Shaping a minibinder against a DUF3617 family protein

A phenylalanine on a short helix of the target sits among four side chains of the starting binder. The target is a DUF3617 family protein from the Rhizobium/Agrobacterium group, possibly just one domain of it, and the binder is a 65-residue miniprotein. All structures and effects on binding here come from a computer model, with nothing measured.

Target sequence: MYLKFLAYCVPATLCVVTGANATELPKRQSGLWAFESPDNPFINGSLCVDDTNTHFIDTDVWKGFEQECKTTDSVTDRAAGELRATCHSPATGETKLTLTYDGDFQTRYRYAFVALFTGINGKEDSSSSIVEATFQGECPDDMKPGSRKLRLRPEQ

Starting binder: MKEEEIKEVYEEMYKAFKKFVKSMVGDDDDDDEIEISNDIFAEIQFIILIPFGREFLRALRKLFQ

Co-folded model of the target and the binder:
């Protein structure tokens, strides 16, 4: 979990004026979103977005690494759509994350993750992933708002 | 590397990944989709990105064949 949720703004004074305004995060249209990644197909699937999970960063990016990203730097330029974080973990060492994003967040958006690892086995390494999201319309009746379905496709 | 060999590697990664995700959430359904929380999705996405996670998934594939 995040030690400091963006929505909770532990330093409320810092989030209100300078940092929060620079992090005016995109809001997605409520409904079903489909995700495709050509270089990371393991994350393909869908998400039912409602008014409780409208920001893509909260659902797609930071939530799972809160304990490991105890020191996080965020830089947001609305024109560029970029966030940066630094994470430390006994399992991965130091990791520098760069997230870039663009789109109208009504019919389509995309984001790119670049992770730079240092200290793993004494070697530097990097990886990247591009995710494209497209709006599909209303969520299916059998899909709870806020839920995500991951496609685990065995080869036919 | 030939195209056929690349496809075989991806297929084996999918099988190992499927077993890994199903074990994480305790799901024993055999369909191709699984409903997960956003917390678990973010963990999976980051594990796949890091080099250690990729080696870990390869090792799981060998164990769960």
């Amino acid at each position: 979990m995040y030690l400091k949720f963006l929505a909770y703004c532990v330093p409320a004074t810092l989030c209100v004026v300078t940092g929060a305004n620079a992090t005016e995060l995109p809001k997605r249209q409520s409904g079903l979103w489909a995700f495709e990644s050509p270089d990371n197909p393991f994350i393909n699937g869908s998400l039912c977005v409602d008014d409780t999970n409208t920001h893509f960063i909260d659902t797609d990016v930071w939530k799972g690494f809160e304990q490991e990203c105890k020191t996080t730097d965020s830089v947001t330029d609305r024109a560029a759509g970029e966030l940066r974080a630094t994470c430390h973990s006994p399992a991965t060492g130091e990791t520098k994350l760069t997230l870039t994003y663009d789109g109208d967040f009504q019919t389509r958006y995309r984001y790119a993750f670049v992770a730079l690892f240092t200290g793993i086995n004494g070697k530097e390494d990097s990886s990247s992933s591009i995710v494209e999201a497209t709006f599909q319309g209303e969520c299916p009746d059998d899909m709870k708002p806020g839920s995500r379905k991951l496609r685990l496709r065995p080869e036919q | 590397m030939k195209e056929e060999e690349i496809k075989e590697v991806y297929e084996e990664m999918y099988k190992a990944f499927k077993k890994f995700v199903k074990s994480m959430v305790g799901d024993d359904d055999d369909d191709d989709e699984i409903e997960i929380s956003n917390d678990i999705f973010a963990e999976i996405q980051f594990i796949i990105l890091i080099p250690f996670g990729r080696e870990f998934l390869r090792a799981l594939r060998k164990l769960f064949q």

That phenylalanine is the target's Phe42, touched by the binder's Met13, Tyr14, Phe17 and Ile48. Between its first and second helices, the binder has a strand that pairs with the target's backbone at Arg148 and Leu150. Each trial makes one or two replacements in the parent sequence, the best design up to that point.

Trial 1 is Phe41Asn, in the binder's second helix, where the ring packs against the target's Ile43, Arg148 and Leu150. The variant is predicted to bind much more tightly and becomes the parent sequence. Asn41 hydrogen bonds to the target's Asp60 and Arg148, so a small amide probably suits these charged neighbors better than a ring does.

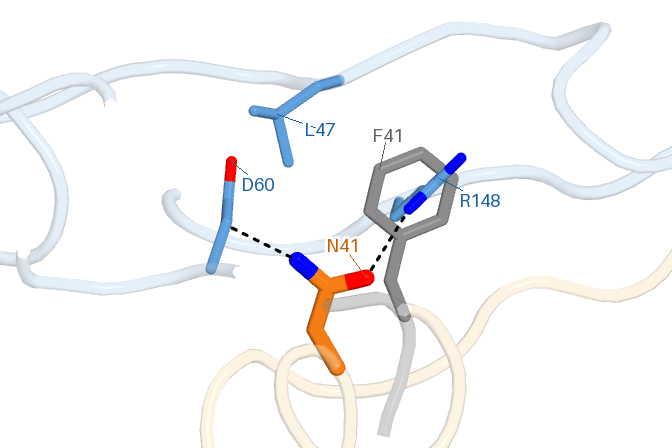
Phe41Asn near the target's Asp60 and Arg148, with the old side chain gray, the new one orange and target residues blue. Each close-up shows one of several predicted models, with close polar atoms joined by dashes; a bond that most other predictions lack is treated as absent in the text.

Trial 2, Tyr10Ser, changes a first-helix residue that rests on the target's Pro41 and Pro154. The calculation strongly disfavors it and cannot place the binder with confidence. Aromatic rings stack well on proline, and serine is probably too short to reach either one.

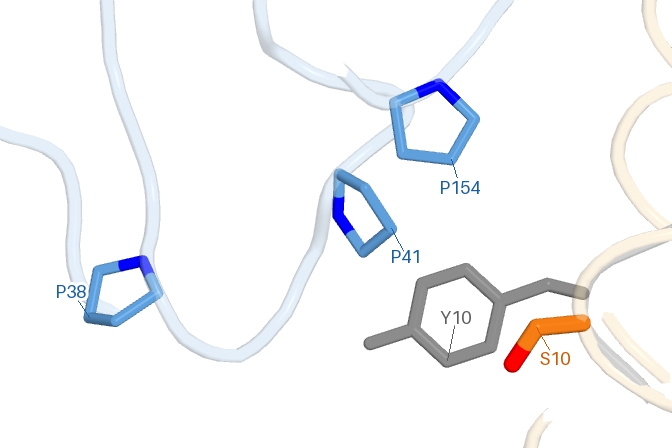
Tyr10Ser with the target's Pro41 and Pro154.

In trial 3, Phe46Pro replaces a second-helix ring that lies against the target's Phe65. This ranks far worse, with no reliable pose. Lost aromatic packing or helix strain could be involved, at least in this parent sequence.

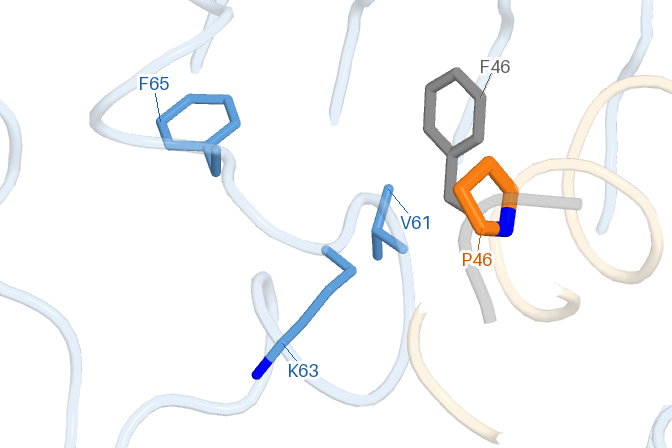
Phe46Pro with the target's Val61, Lys63 and Phe65.

Trial 4 pairs Tyr14Glu with Ile36Leu. Tyr14 hydrogen bonds to the backbone of the target's Pro41 and packs against that residue, Phe42 and Leu152 through Pro154, while Ile36, on the binder's strand, touches the target's Arg148 and Leu150. By the model, the variant is much less likely to bind, and its position is uncertain. Glutamate seems ill suited to so much nonpolar surface, though leucine, a weaker strand former than isoleucine, may share the blame.

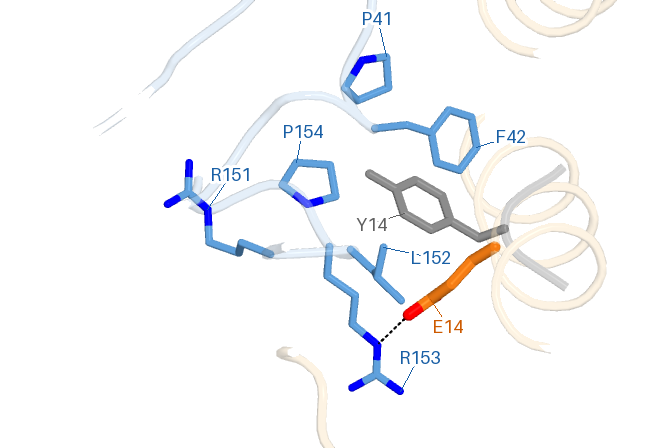
Tyr14Glu with the target's Pro41, Phe42, Leu152 and Pro154.

Trial 5 combines Tyr14Ile with Phe56Ile, replacing two rings that both touch the target's Pro41 and Phe42. The pair comes out far behind in the prediction, again without a dependable pose. Hydrophobicity alone may not be enough here, although the two effects cannot be separated.

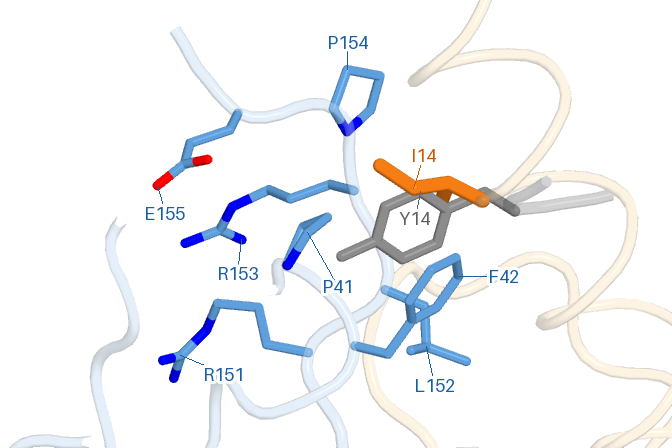
Tyr14Ile with the target's Pro41, Phe42 and Leu152.

Trial 6 makes Asn38Pro and Ile47Lys. Asn38, at the start of the second helix, hydrogen bonds to the target's Thr52 and touches Gly146; Ile47 has no consistent partner. The calculation favors the pair, and both are carried forward. Pro38 packs against the target's Gly146 and Ser147, while Lys47 makes no lasting contact in this structure. Proline often fits the start of a helix and lysine suits an exposed position, so either could help.

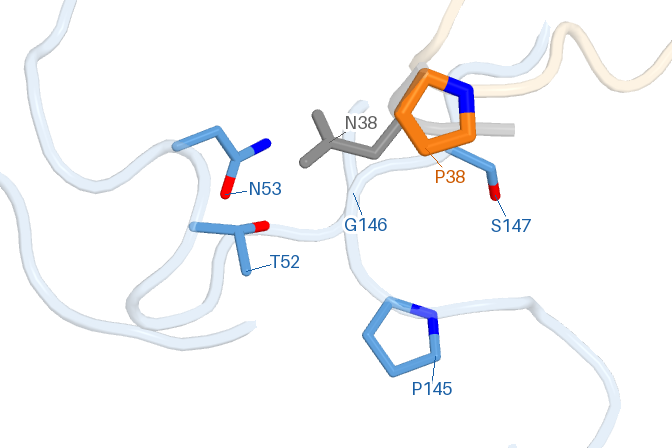
Asn38Pro with the target's Thr52, Gly146 and Ser147.

Trial 7 returns to Phe46Pro, with the ring now touching the target's Gly64 and Phe65. This time it ranks better and joins the parent sequence. Pro46 touches only Gly64 of the target, while the binder's Tyr14 and Val21 regain contact with the target's Pro41 and Leu150, respectively. The local contacts do not explain the reversal, but only positions 38 and 47 have changed since trial 3, so the effect evidently depends on one or both.

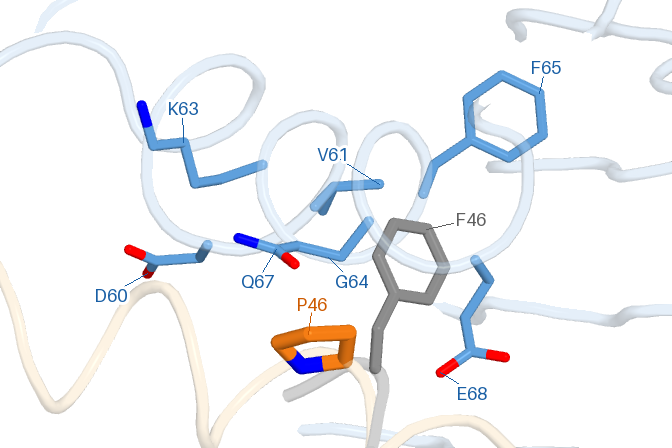
Phe46Pro with the target's Gly64, Phe65 and Glu68.

Trial 8 brings together Lys18Tyr and Leu49Ser. Lys18 lies on the target's Leu152, near the like charge of Arg153, and Leu49 packs against the target's Phe113. Predicted binding is much weaker. Tyr18 still touches Leu152, but Ser49 only grazes its surroundings, and the binder shifts, losing the contacts of Tyr10 and Met13. Losing a hydrophobic anchor at position 49 is a plausible cause, though it is not tested alone.

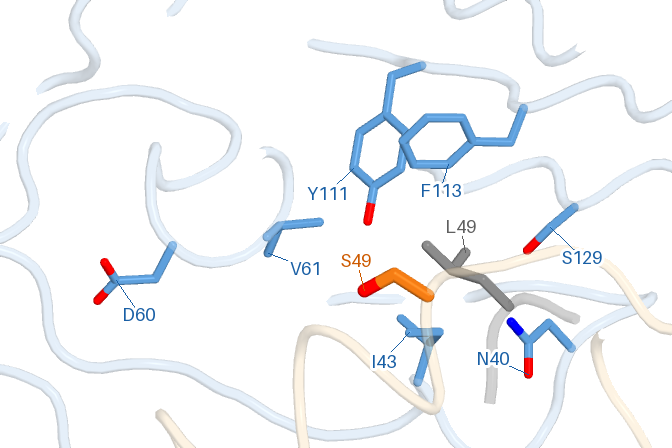
Leu49Ser with the target's Ile43, Val61 and Phe113.

Trial 9, Gly53Asn, adds a side chain where the second helix just brushes the target's Asn40. It is strongly disfavored by the calculation. Asn53 finds no regular partner, and the binder's Phe56 loses touch with the target's Asp39. These small changes leave the size of the drop unexplained.

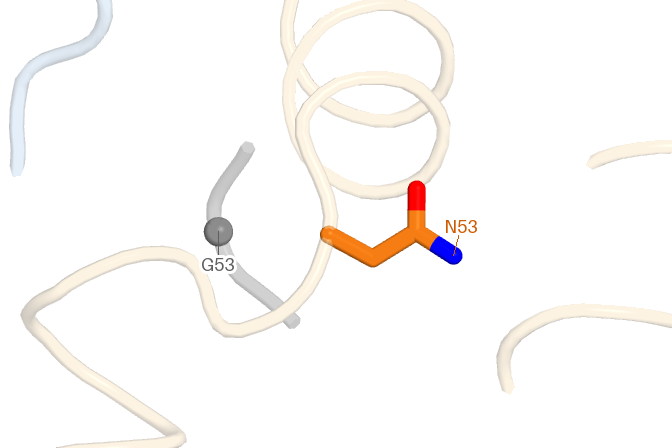
Gly53Asn, with no target residue close enough to be drawn.

Trial 10 tests Tyr14Met and Leu49Thr, at the target's Pro41 patch and its Phe113, respectively. The result ranks far worse. Thr49 still touches Phe113, and Met14 keeps part of the tyrosine's packing but loses the hydrogen bond and the target's Arg153 and Pro154. That shorter reach may matter, though threonine is also a poorer helix former than leucine.

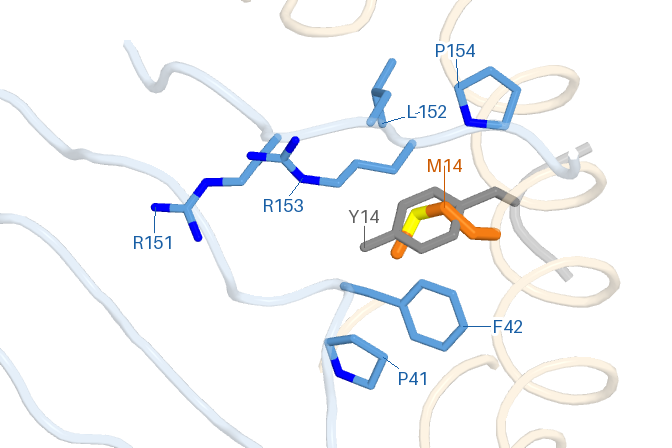
Tyr14Met with the target's Pro41, Phe42, Arg153 and Pro154.

In trial 11, Ile50Asn alters a second-helix residue packed against the target's Phe117. The model finds binding much less likely and offers no trustworthy pose. An amide is probably a poor substitute for hydrocarbon against this ring.

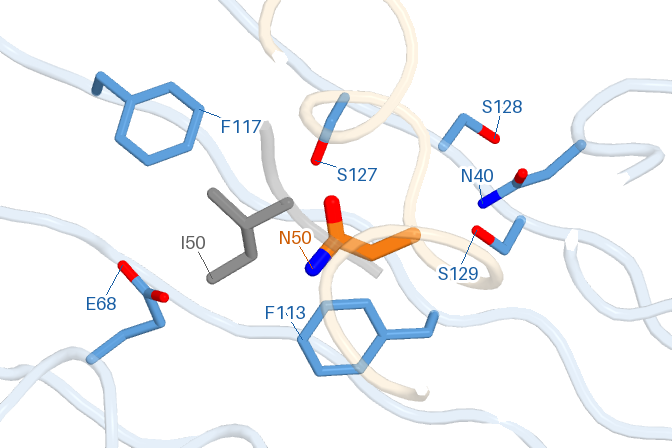
Ile50Asn with the target's Phe113 and Phe117.

Trial 12 makes Phe17Val and Glu33Ala. Phe17 spans the target's Phe42 and Leu152, and Glu33, on the strand, lies against the target's Lys149. The variant falls far behind in the prediction. Val17 reaches only Phe42, Ala33 leaves Lys149, and the binder's Tyr14 loses its hydrogen bond to Pro41. Either truncation could loosen the fit.

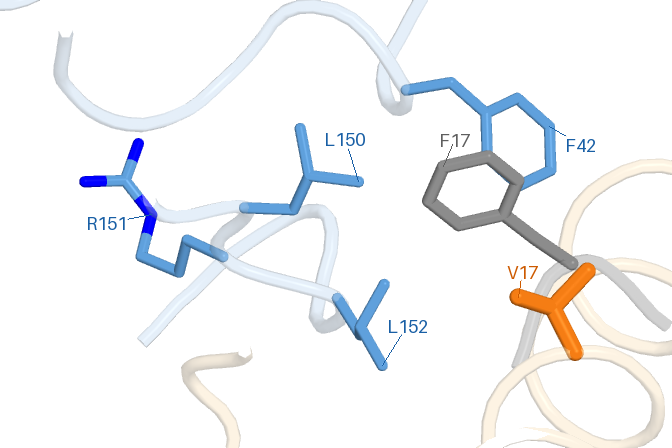
Phe17Val with the target's Phe42, Leu150 and Leu152.

Trial 13 is Pro46Asp, at the contact with the target's Gly64. It is predicted to bind more weakly. Asp46 holds no contact, and the binder's Asn41 loses its hydrogen bond to the target's Arg148. Since proline also beats phenylalanine in this background, its advantage may lie in shaping the helix.

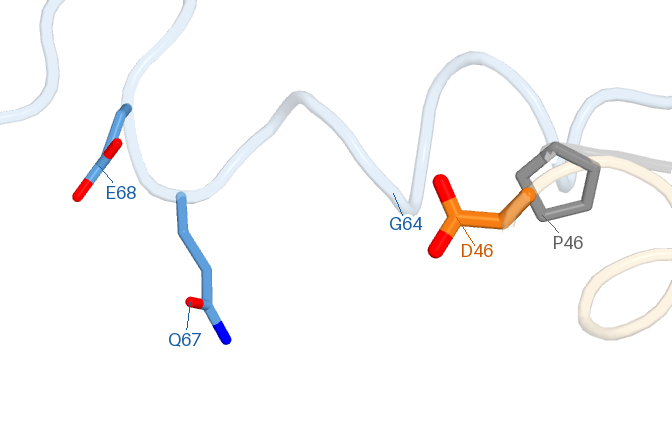
Pro46Asp with the target's Gly64, Gln67 and Glu68.

Trial 14 joins Tyr14Met, at the target's Pro41 patch, to Gln45Ser. Gln45 hydrogen bonds to the target's Arg148 and to the backbone of Asp60. The calculation disfavors the pair by a wide margin. Met14 again covers less surface than tyrosine, and Ser45, apparently too short, makes neither hydrogen bond. Both losses may count.

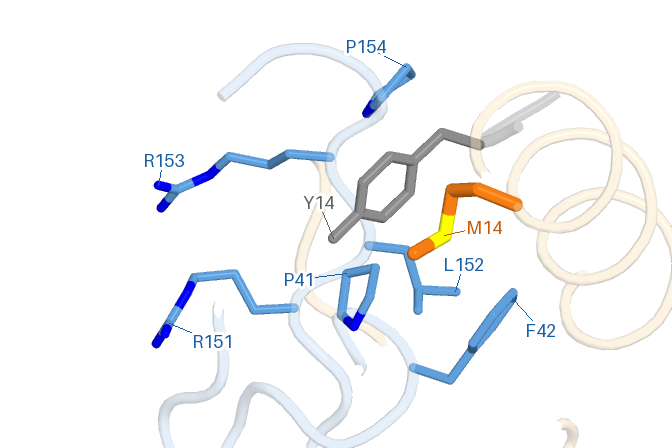
Tyr14Met with the target's Pro41, Phe42 and Leu152.

Trial 15 combines Met13Ile and Asn41Asp. Met13 touches the target's Phe42, and Asn41 hydrogen bonds to the target's Arg148. Together they rank far worse. Ile13 keeps its contact and Asp41 gains a salt bridge to Arg148, but the new charge sits near the target's Asp60, and the binder's Gln45 loses its bond to Arg148. Repulsion may outweigh the salt bridge, though isoleucine could contribute too.

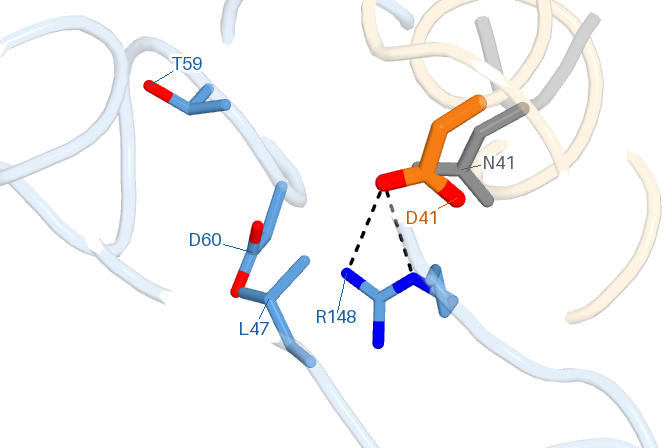
Asn41Asp with the target's Asp60 and Arg148.

Trial 16 makes Glu35His and Lys47Tyr. Glu35, on the strand, packs against the target's Met143, Ser147 and Lys149 and hydrogen bonds to Ser147 and the Lys144 backbone. Lys47 by now forms a salt bridge with the target's Glu68. Binding is predicted to be far weaker. His35 bonds to the backbone of the target's Asp142 but leaves Met143, Tyr47 finds no partner, and the pose shifts. The lost salt bridge or the reduced packing could be responsible.

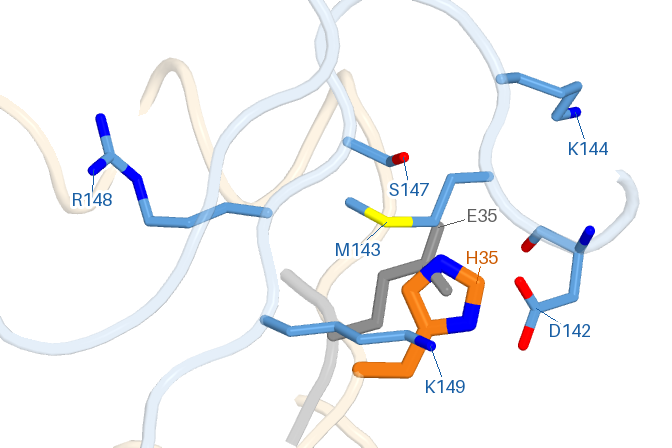
Glu35His with the target's Asp142, Met143, Ser147 and Lys149.

Trial 17, Ile48Ala, trims a side chain resting on the target's Phe42 and Ile43. It comes out behind in the prediction. Ala48 keeps the backbone hydrogen bond to the target's Asn40 and still touches Phe42, but misses Ile43, suggesting that the extra bulk fills useful space.

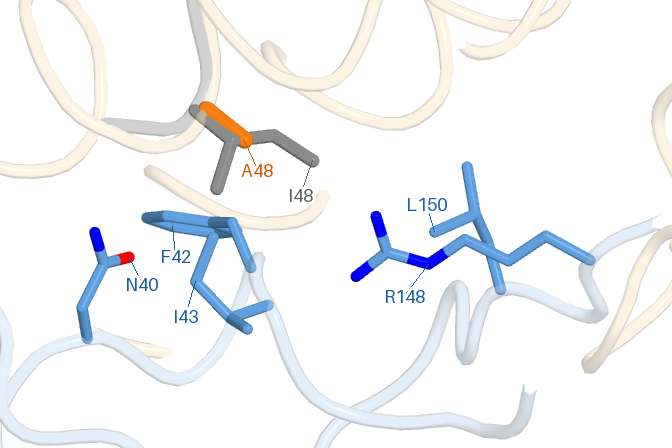
Ile48Ala with the target's Asn40, Phe42 and Ile43.

Trial 18 pairs Glu35Ile with Leu57Gln. Glu35 has its contacts along the target's Met143 to Lys149, while Leu57, in the second helix, only skims the target's Asp39 and Ser128. By the model, the variant is more likely to bind, and both replacements are kept. Ile35 packs against the target's Asp142, Met143 and Lys149, and Gln57 hydrogen bonds to the backbones of Asp39 and Ser128. Isoleucine suits a strand and glutamine can satisfy exposed backbone groups, so the gain may come from either.

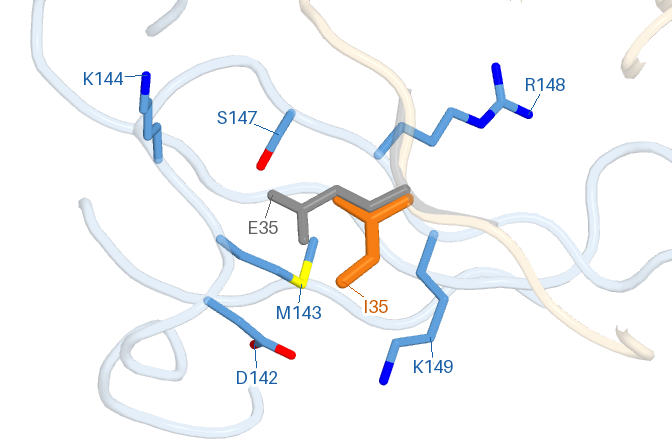
Glu35Ile with the target's Asp142, Met143 and Lys149.

This is the best design overall, ranking far better than the start and having a confidently predicted interface. It carries Glu35Ile, Asn38Pro, Phe41Asn, Phe46Pro, Ile47Lys and Leu57Gln.

Final binder: MKEEEIKEVYEEMYKAFKKFVKSMVGDDDDDDEIIISPDINAEIQPKILIPFGREFQRALRKLFQ

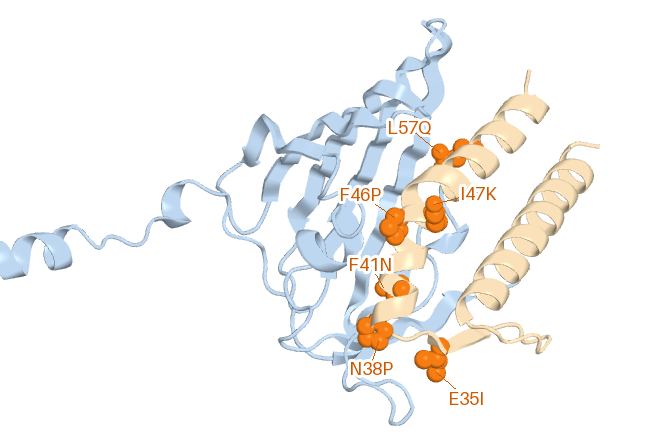
The final complex, with the target pale blue, the binder pale orange and side chains that differ from the start as orange spheres.

The predictions favor large, mostly aromatic side chains over the target's Pro41, Phe42, Leu152 and Pro154, supplied by the binder's Tyr10, Tyr14, Phe17 and Phe56. They also favor hydrophobic bulk at binder positions 48 to 50, facing the target's Ile43, Phe113 and Phe117. Shrinking these residues is consistently disfavored, although only positions 10, 48 and 50 are tested alone.

Near the target's Asp60 and Arg148, the model prefers neutral amides, Asn41 above all and probably Gln45, so a ring or an acid at binder position 41 looks best avoided. Every parent sequence keeps Gly53, where asparagine is disfavored, and the final design retains the strand pairing along the target's Arg148 to Leu152. Ile35 with Gln57, and Pro38 with Lys47, are favored as pairs, and Pro46 is favored only once the latter pair is in place.